# Editing a minibinder against 1,4-dihydroxy-2-naphthoyl-CoA synthase

Our target was 1,4-dihydroxy-2-naphthoyl-CoA synthase from Pseudonocardiaceae.

Target sequence: MAYMCDFTISSDRSVFGQNGPRVASTAEGWIVSHLWSVVGMKRAKEIWMLCRRHDAQQALQWSLVNSVVPADELDTEVRRWCDELLALSPTVLKLVKKSFDDSLAPVRKAQDRFKILDQVNPGFWTWGEQTEGASAFLEKRAPGFSPWR

Starting binder sequence: GLEELFSRKLERLARVLERQQDEGDDEVTKEEFQELIDKAKELAKALREGDMKALLKLFKALQNAEGYSPKAKEILRELQQKVMDFVAAAALAQ

Here is the predicted structure of the unmutated complex.
């Protein structure tokens, strides 16, 4: 989940998207909703509800990544970012990062995946939908979710 | 690759469960912990070996929560979720 990292540096060959719904895999509710604050509601719904794939330049345009470089320059770009961080006060950086993390703590608590899933489908873990999603993927076939609509 | 990454995640979960088993828990028996530890290790092995047929068989078995305490059922669901996290990641890479 690239948008949950502090920084994301991408190659020009990378593809971005969310595939949970394609295979009946769930994500934490706060991770799903946090995407709104990164890309806006319409784009967030496009990514999560349609599972569309996006190239690196679109990810850059949408603020899903900080930087896009040719694949053979990726390690050099990452090292440059690391050198910039290492030149700064380590305690002040820890305080800044903790401030960001603490702002998400109440949302993490409020939007627990298992609580949300209990409201939507309390029997989901034995429903059969995830078995179809996993087996279709592993058998390299399209999943058939109609029985669970 | 992704198989090795998620195998290590399952092995870490098994180690956490081993520590909890050793410490004891008033809601989860040592026998329940052992079953959950064994399941985590079997899943990790299937991933490490790339045995997707075994992985699917083990995943289907995780759906049977009969006889588990409520807290042990939560751990069982976490095991199910880690398999689905792998499936979602692998599907995205394709």
């Amino acid at each position: 989940m690239a948008y949950m990292c502090d920084f994301t540096i991408s190659s020009d060959r990378s593809v971005f998207g969310q595939n949970g719904p394609r295979v009946a895999s769930t994500a934490e509710g706060w991770i799903v909703s946090h995407l709104w604050s990164v890309v806006g509601m319409k784009r967030a719904k496009e990514i999560w509800m349609l599972c569309r794939r996006h190239d690196a330049q679109q990810a850059l345009q949408w603020s899903l990544v900080n930087s896009v470089v040719p694949a053979d320059e990726l390690d050099t770009e990452v090292r440059r970012w690391c050198d910039e961080l290492l030149a700064l006060s380590p305690t002040v950086l820890k305080l800044v990062k903790k401030s960001f993390d603490d702002s998400l703590a109440p949302v993490r608590k409020a939007q627990d995946r298992f609580k949300i899933l209990d409201q939507v489908n309390p029997g989901f873990w034995t429903w059969g939908e995830q078995t179809e999603g996993a087996s279709a993927f592993l058998e390299k076939r399209a999943p058939g979710f109609s029985p669970w609509r | 690759g992704l198989e090795e990454l998620f195998s290590r995640k399952l092995e870490r979960l098994a180690r956490v469960l081993e520590r909890q088993q050793d410490e004891g828990d008033d809601e989860v028996t040592k026998e329940e912990f052992q079953e959950l530890i064994d399941k985590a290790k079997e899943l990790a092995k299937a991933l490490r070996e790339g045995d997707m047929k075994a992985l699917l068989k083990l995943f289907k078995a995780l759906q049977n929560a009969e006889g588990y305490s409520p807290k042990a059922k939560e751990i069982l669901r976490e095991l199910q979720q880690k398999v689905m996290d792998f499936v979602a990641a692998a599907a995205l890479a394709q």

Every structure and every effect on binding described here was predicted by computer, and none was measured.

## Step 1: E66D

Let's begin in a binder loop, where E66 had no lasting contact with the target. E66D shortened the side chain and kept its charge. Predicted binding was essentially unchanged, so the starting sequence remained our working design. The aspartate found no steady partner either, which probably explains the result.

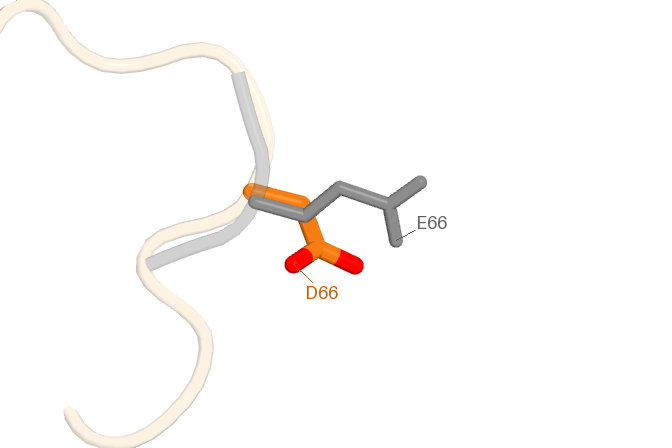
E66D, with the old side chain in gray and the new one in orange; target residues, blue in close-ups, are too distant to appear here. Only one of the repeated predictions is pictured each time, with dashes for its possible hydrogen bonds; some don't hold up in repeat predictions, and the text doesn't count them.

## Step 2: R77K

On the binder's fourth helix, R77 lay against target W125, and R77K exchanged one positive side chain for another. This made no real difference to predicted binding, and arginine stayed. Lysine still met W125, presumably offering a similar hydrocarbon stem, although binder Q80 lost its hydrogen bond to that residue's backbone.

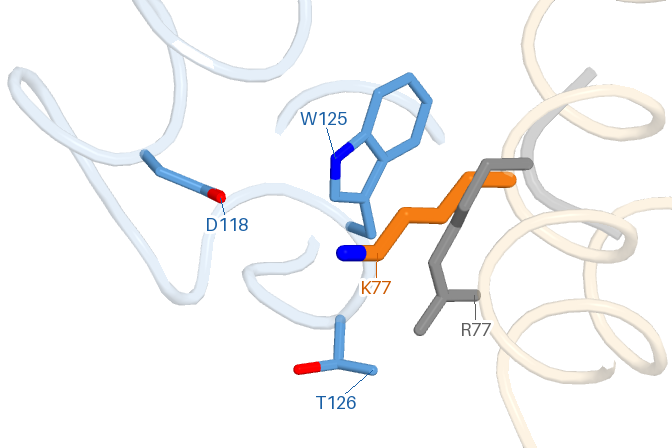
R77K beside target D118, W125 and T126.

## Step 3: Q81S

A turn along the helix, binder Q81 hydrogen-bonded to target T26, including its backbone, and leaned on target R113. Q81S cut it back to serine. The result was an equally good predicted binder, and the edit was set aside. Serine only grazed target T26, R113, F114 and W125, so the contacts don't tell us why losing those bonds was tolerated.

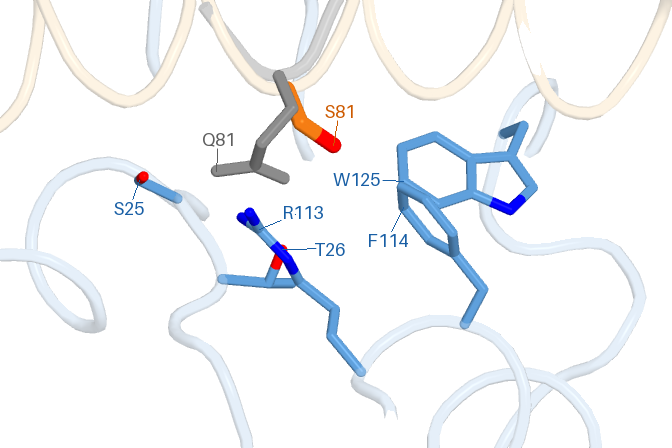
Q81S among target S25, T26, R113, F114 and W125.

## Step 4: R77Q

R77Q removed the charge from the binder residue resting on target W125. Predicted binding held level, and the working design stayed as it was. Glutamine reached target F114 as well as W125, while binder Q80 lost its bond to the W125 backbone. Apparently a positive charge was dispensable here.

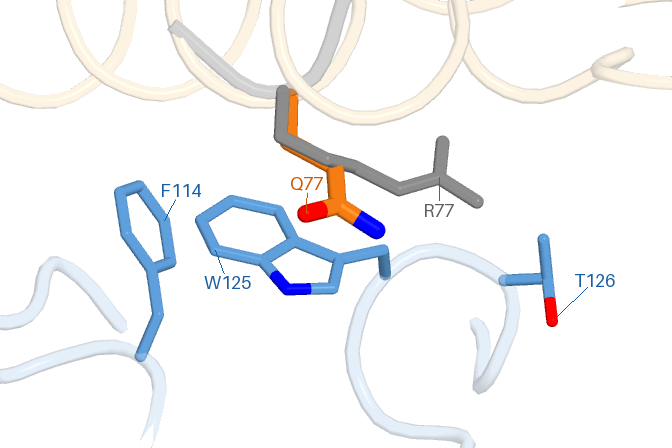
R77Q with target F114, W125 and T126.

## Step 5: E74R

Now move one turn earlier, to binder E74, which had no consistent partner on the target. E74R reversed its charge. Predicted binding improved, and the edit entered the working design.

The arginine formed a salt bridge with target D112 and lay against target F114. Its neighbours gained too: binder R77 reached F114, and binder Q80 and Q81 made hydrogen bonds to target Q130 and S25, respectively. A long, positive side chain probably suited this acidic and aromatic patch better than a negative one.

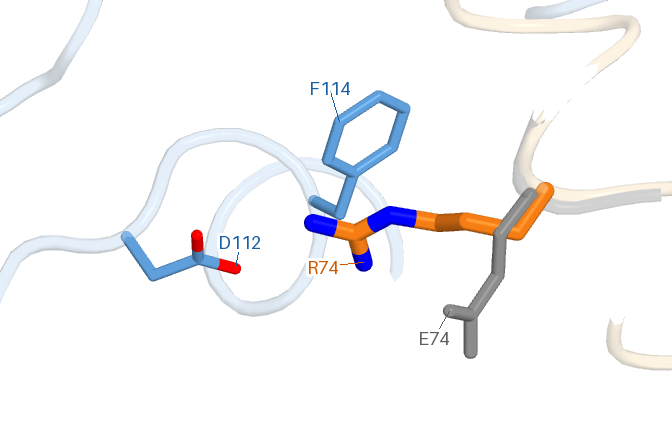
E74R near target D112 and F114.

## Step 6: R77E

With R74 in place, binder R77 touched target F114 and W125. What about reversing this charge, with R77E? The edit was expected neither to help nor to hurt, and it was not kept. Glutamate held only W125. Binder R74 lost its salt bridge and Q80 its hydrogen bonds, while binder F59 gained contact with target T131. Those changes don't readily explain a level result.

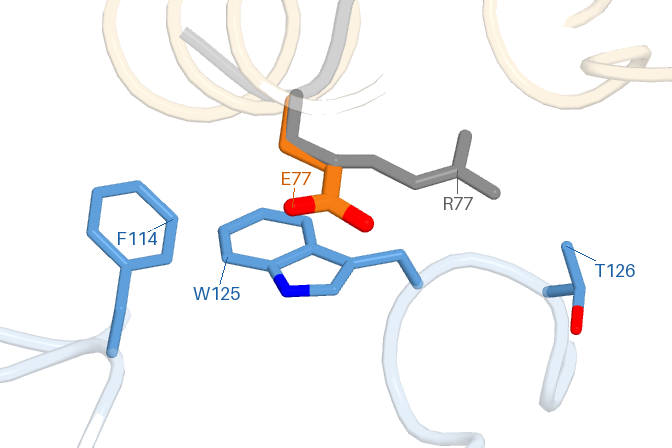
R77E alongside target F114, W125 and T126.

## Step 7: F59D

Over on the binder's third helix, F59 rested against target Q130. F59D replaced its ring with a short acid. This was a poorer predicted binder, so phenylalanine stayed. Aspartate hydrogen-bonded to Q130, but binder Q80 lost its own bond there, and binder Q81 lost contact with target W125. The new bond probably could not repay the missing aromatic surface and the cost of partly burying a charge.

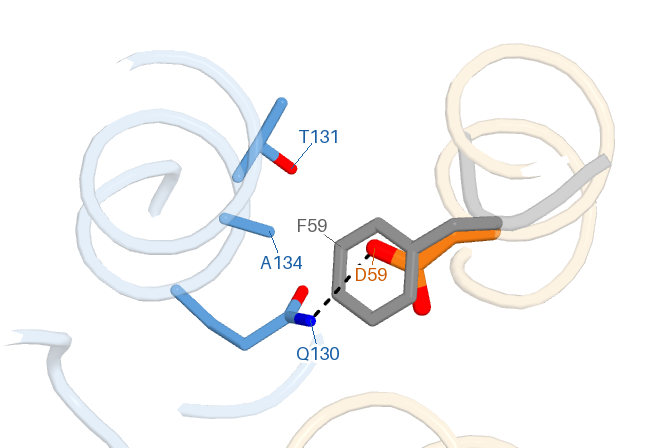
F59D with target Q130, T131 and A134.

## Step 8: M84S

Back on the fourth helix, binder M84 nestled among target V23, S25, Q130 and A134, with a backbone hydrogen bond to S25. M84S made it small and polar. Predicted binding was reduced, and methionine was retained. Serine stayed with S25 and bonded to Q130, but no longer reached V23 or A134, and binder Q80 and Q81 each lost hydrogen bonding. The likely problem was a nonpolar space left unfilled.

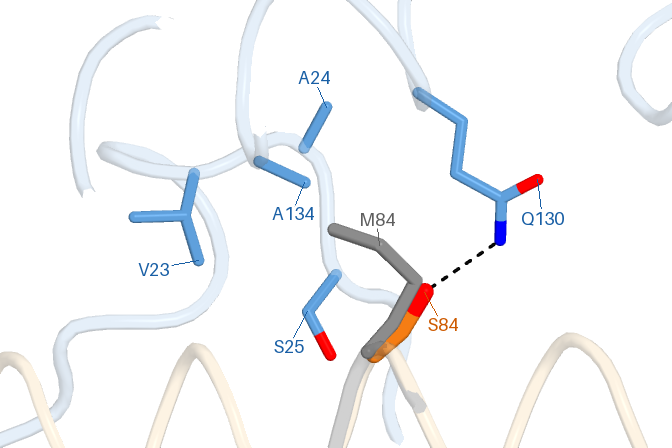
M84S amid target V23, A24, S25, Q130 and A134.

## Step 9: R77Y

R77Y put an aromatic ring where the binder's arginine met target F114 and W125. The edit was expected to help, and it joined E74R in the working design. Tyrosine touched the same partners, and binder F59 picked up target T131. Since the partners at position 77 were unchanged, my inference is that a broad, rigid ring fitted those aromatic residues better than a flexible chain.

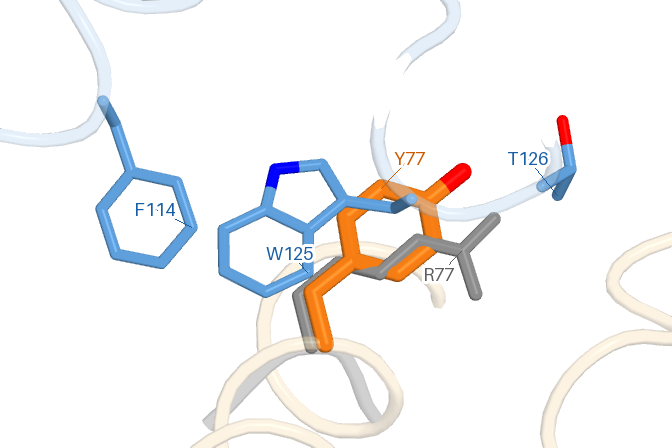
R77Y next to target F114, W125 and T126.

## Step 10: R74M

In this working design, binder R74 lay against target F114, though its salt bridge was not evident. R74M substituted a long, uncharged side chain. Predicted binding fell, and arginine stayed. Methionine still touched F114; binder Q80 lost its bond to target Q130, and binder Q81 gained one to target R113. Together with E74R, this suggested that positive charge near target D112 mattered, even without a constant salt bridge.

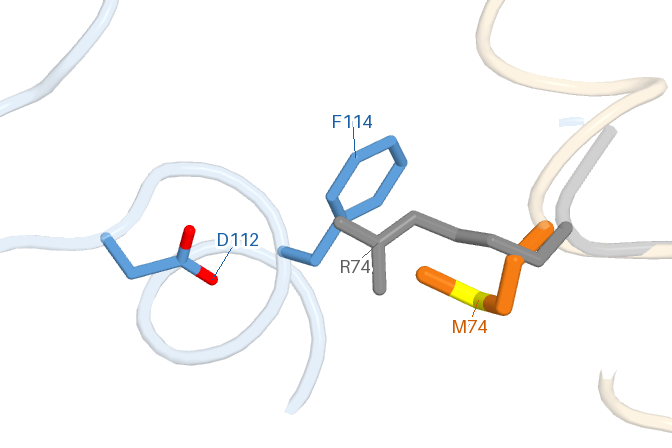
R74M beside target D112 and F114.

## Step 11: Q80D

Binder Q80 sat against target W125 and hydrogen-bonded to both that residue's backbone and target Q130. Q80D made it shorter and acidic. That was expected to hurt, and the edit was dropped. Aspartate still touched W125 but made neither bond, plausibly because it lacked glutamine's reach and hydrogen-bond donor. Remember, though, that R77E lost those bonds with no predicted penalty, so the new charge at position 80 may also have contributed.

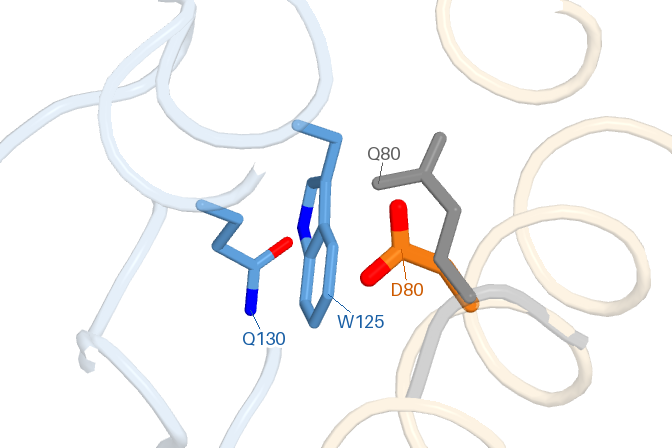
Q80D with target W125 and Q130.

## Step 12: L92E

At the far end of the fourth helix, binder L92 touched target loop residues G17 and N19. L92E introduced an acid there. Predicted binding was about the same, and the edit was not carried forward. Glutamate kept only N19, and several contacts shifted along the helix, including the loss of binder M84's with target V23. Perhaps leucine had been contributing little.

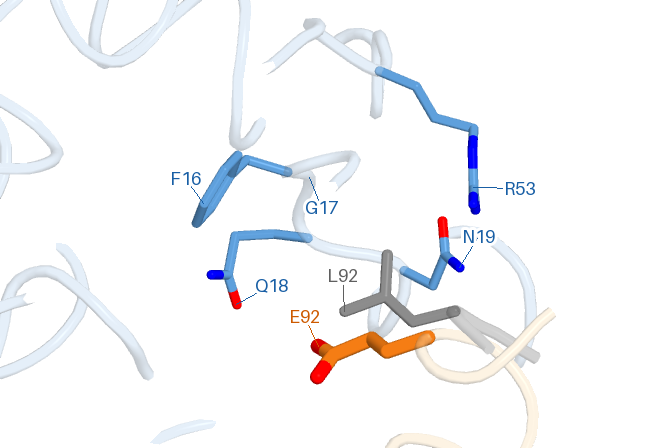
L92E near target F16, G17, Q18, N19 and R53.

## Step 13: A90R

Close by, binder A90 sat against target F137, and A90R replaced its methyl group with a long, charged chain. The variant was a poorer predicted binder, so alanine remained. Arginine still touched F137, and binder Q81 gained a bond to target R113, so the contacts offered no clear cause. Bulk or charge may have been awkward beside that ring.

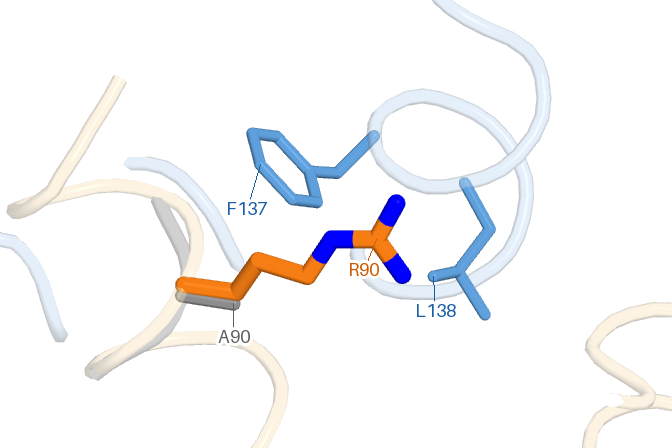
A90R alongside target F137 and L138.

## Step 14: L92F

L92F exchanged the binder leucine at target G17 and N19 for a larger, aromatic residue. This gave a better predicted binder, which became the working design. Phenylalanine kept both partners, extended to target V15, F16 and R53, and made a backbone hydrogen bond to R53. The ring probably covered this loop surface more fully than leucine or glutamate could.

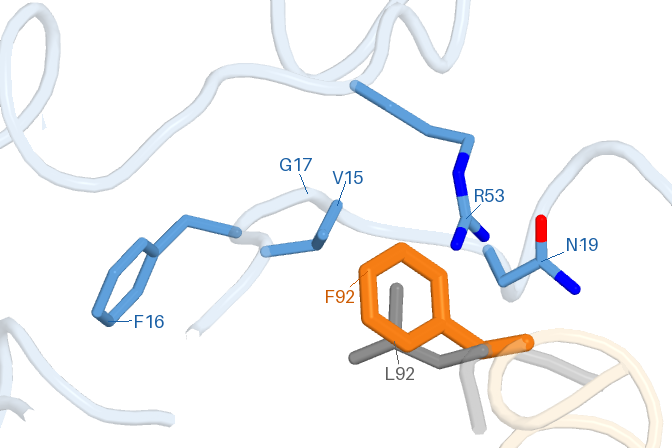
L92F among target V15, F16, G17, N19 and R53.

## Step 15: Y77M

Binder Y77 lay against target F114 and W125, and Y77M traded its ring for a flexible, nonpolar chain. Predicted binding was reduced, and tyrosine stayed. Methionine met the same partners, but binder Q80 lost its bonds to target W125 and Q130, and binder F59 lost target A134. Nonpolar contact alone seemed insufficient; tyrosine's shape may also have helped to seat its neighbours.

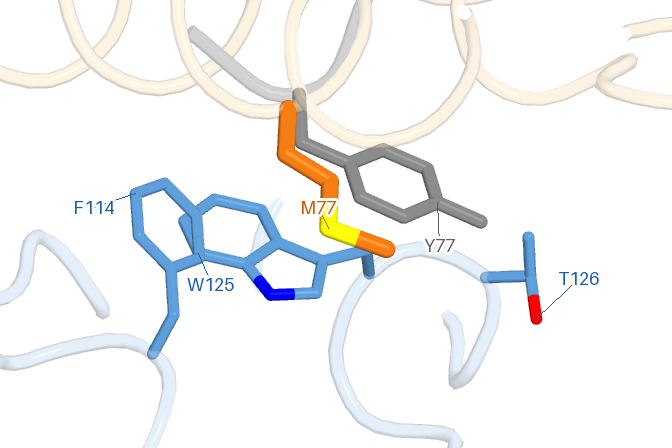
Y77M with target F114, W125 and T126.

## The final design: E74R/R77Y/L92F

The best design carried E74R/R77Y/L92F. It was a far better predicted binder than the start, and its interface was modelled with confidence.

Final binder sequence: GLEELFSRKLERLARVLERQQDEGDDEVTKEEFQELIDKAKELAKALREGDMKALLKLFKALQNAEGYSPKAKRILYELQQKVMDFVAAAAFAQ

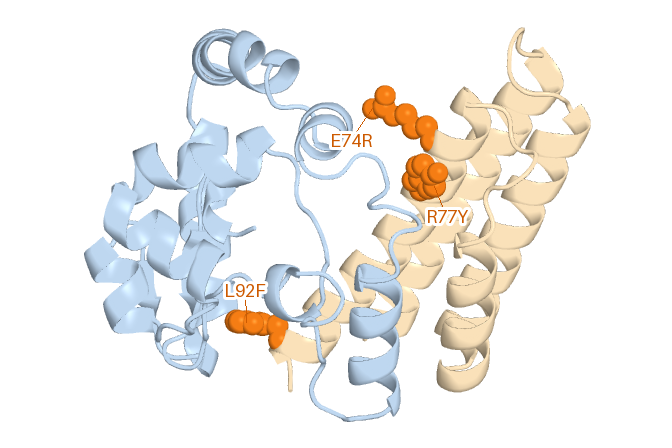
The whole final complex, with the target in pale blue, the binder in pale orange and the side chains of E74R/R77Y/L92F as orange spheres.

So what did this target want from a binder? Most of the modelled interface ran along the binder's fourth helix, and the gains came near the ends of that stretch. At one end, the predictions favored arginine at 74, near target D112 and F114, over glutamate or methionine. They favored tyrosine at 77, against target F114 and W125, where lysine, glutamine and glutamate merely matched arginine and methionine fell short of tyrosine. At the other end, they favored phenylalanine at 92, spread across the target's loops.

In between, the predictions favored keeping binder Q80 as a neutral hydrogen-bonding residue, M84 as a nonpolar filler and A90 as a small neighbour for target F137, with aromatic F59 supporting from the third helix. Binder Q81 was well connected, yet tolerated serine in the starting design. Binder M52, L56, K60 and V87 also lined the interface, but their preferences went untested.

The things to avoid, by these predictions, were aspartate at binder positions 59 and 80, serine at 84 and arginine at 90. At both 59 and 84, a new hydrogen bond came with reduced predicted binding when the price was a large nonpolar side chain.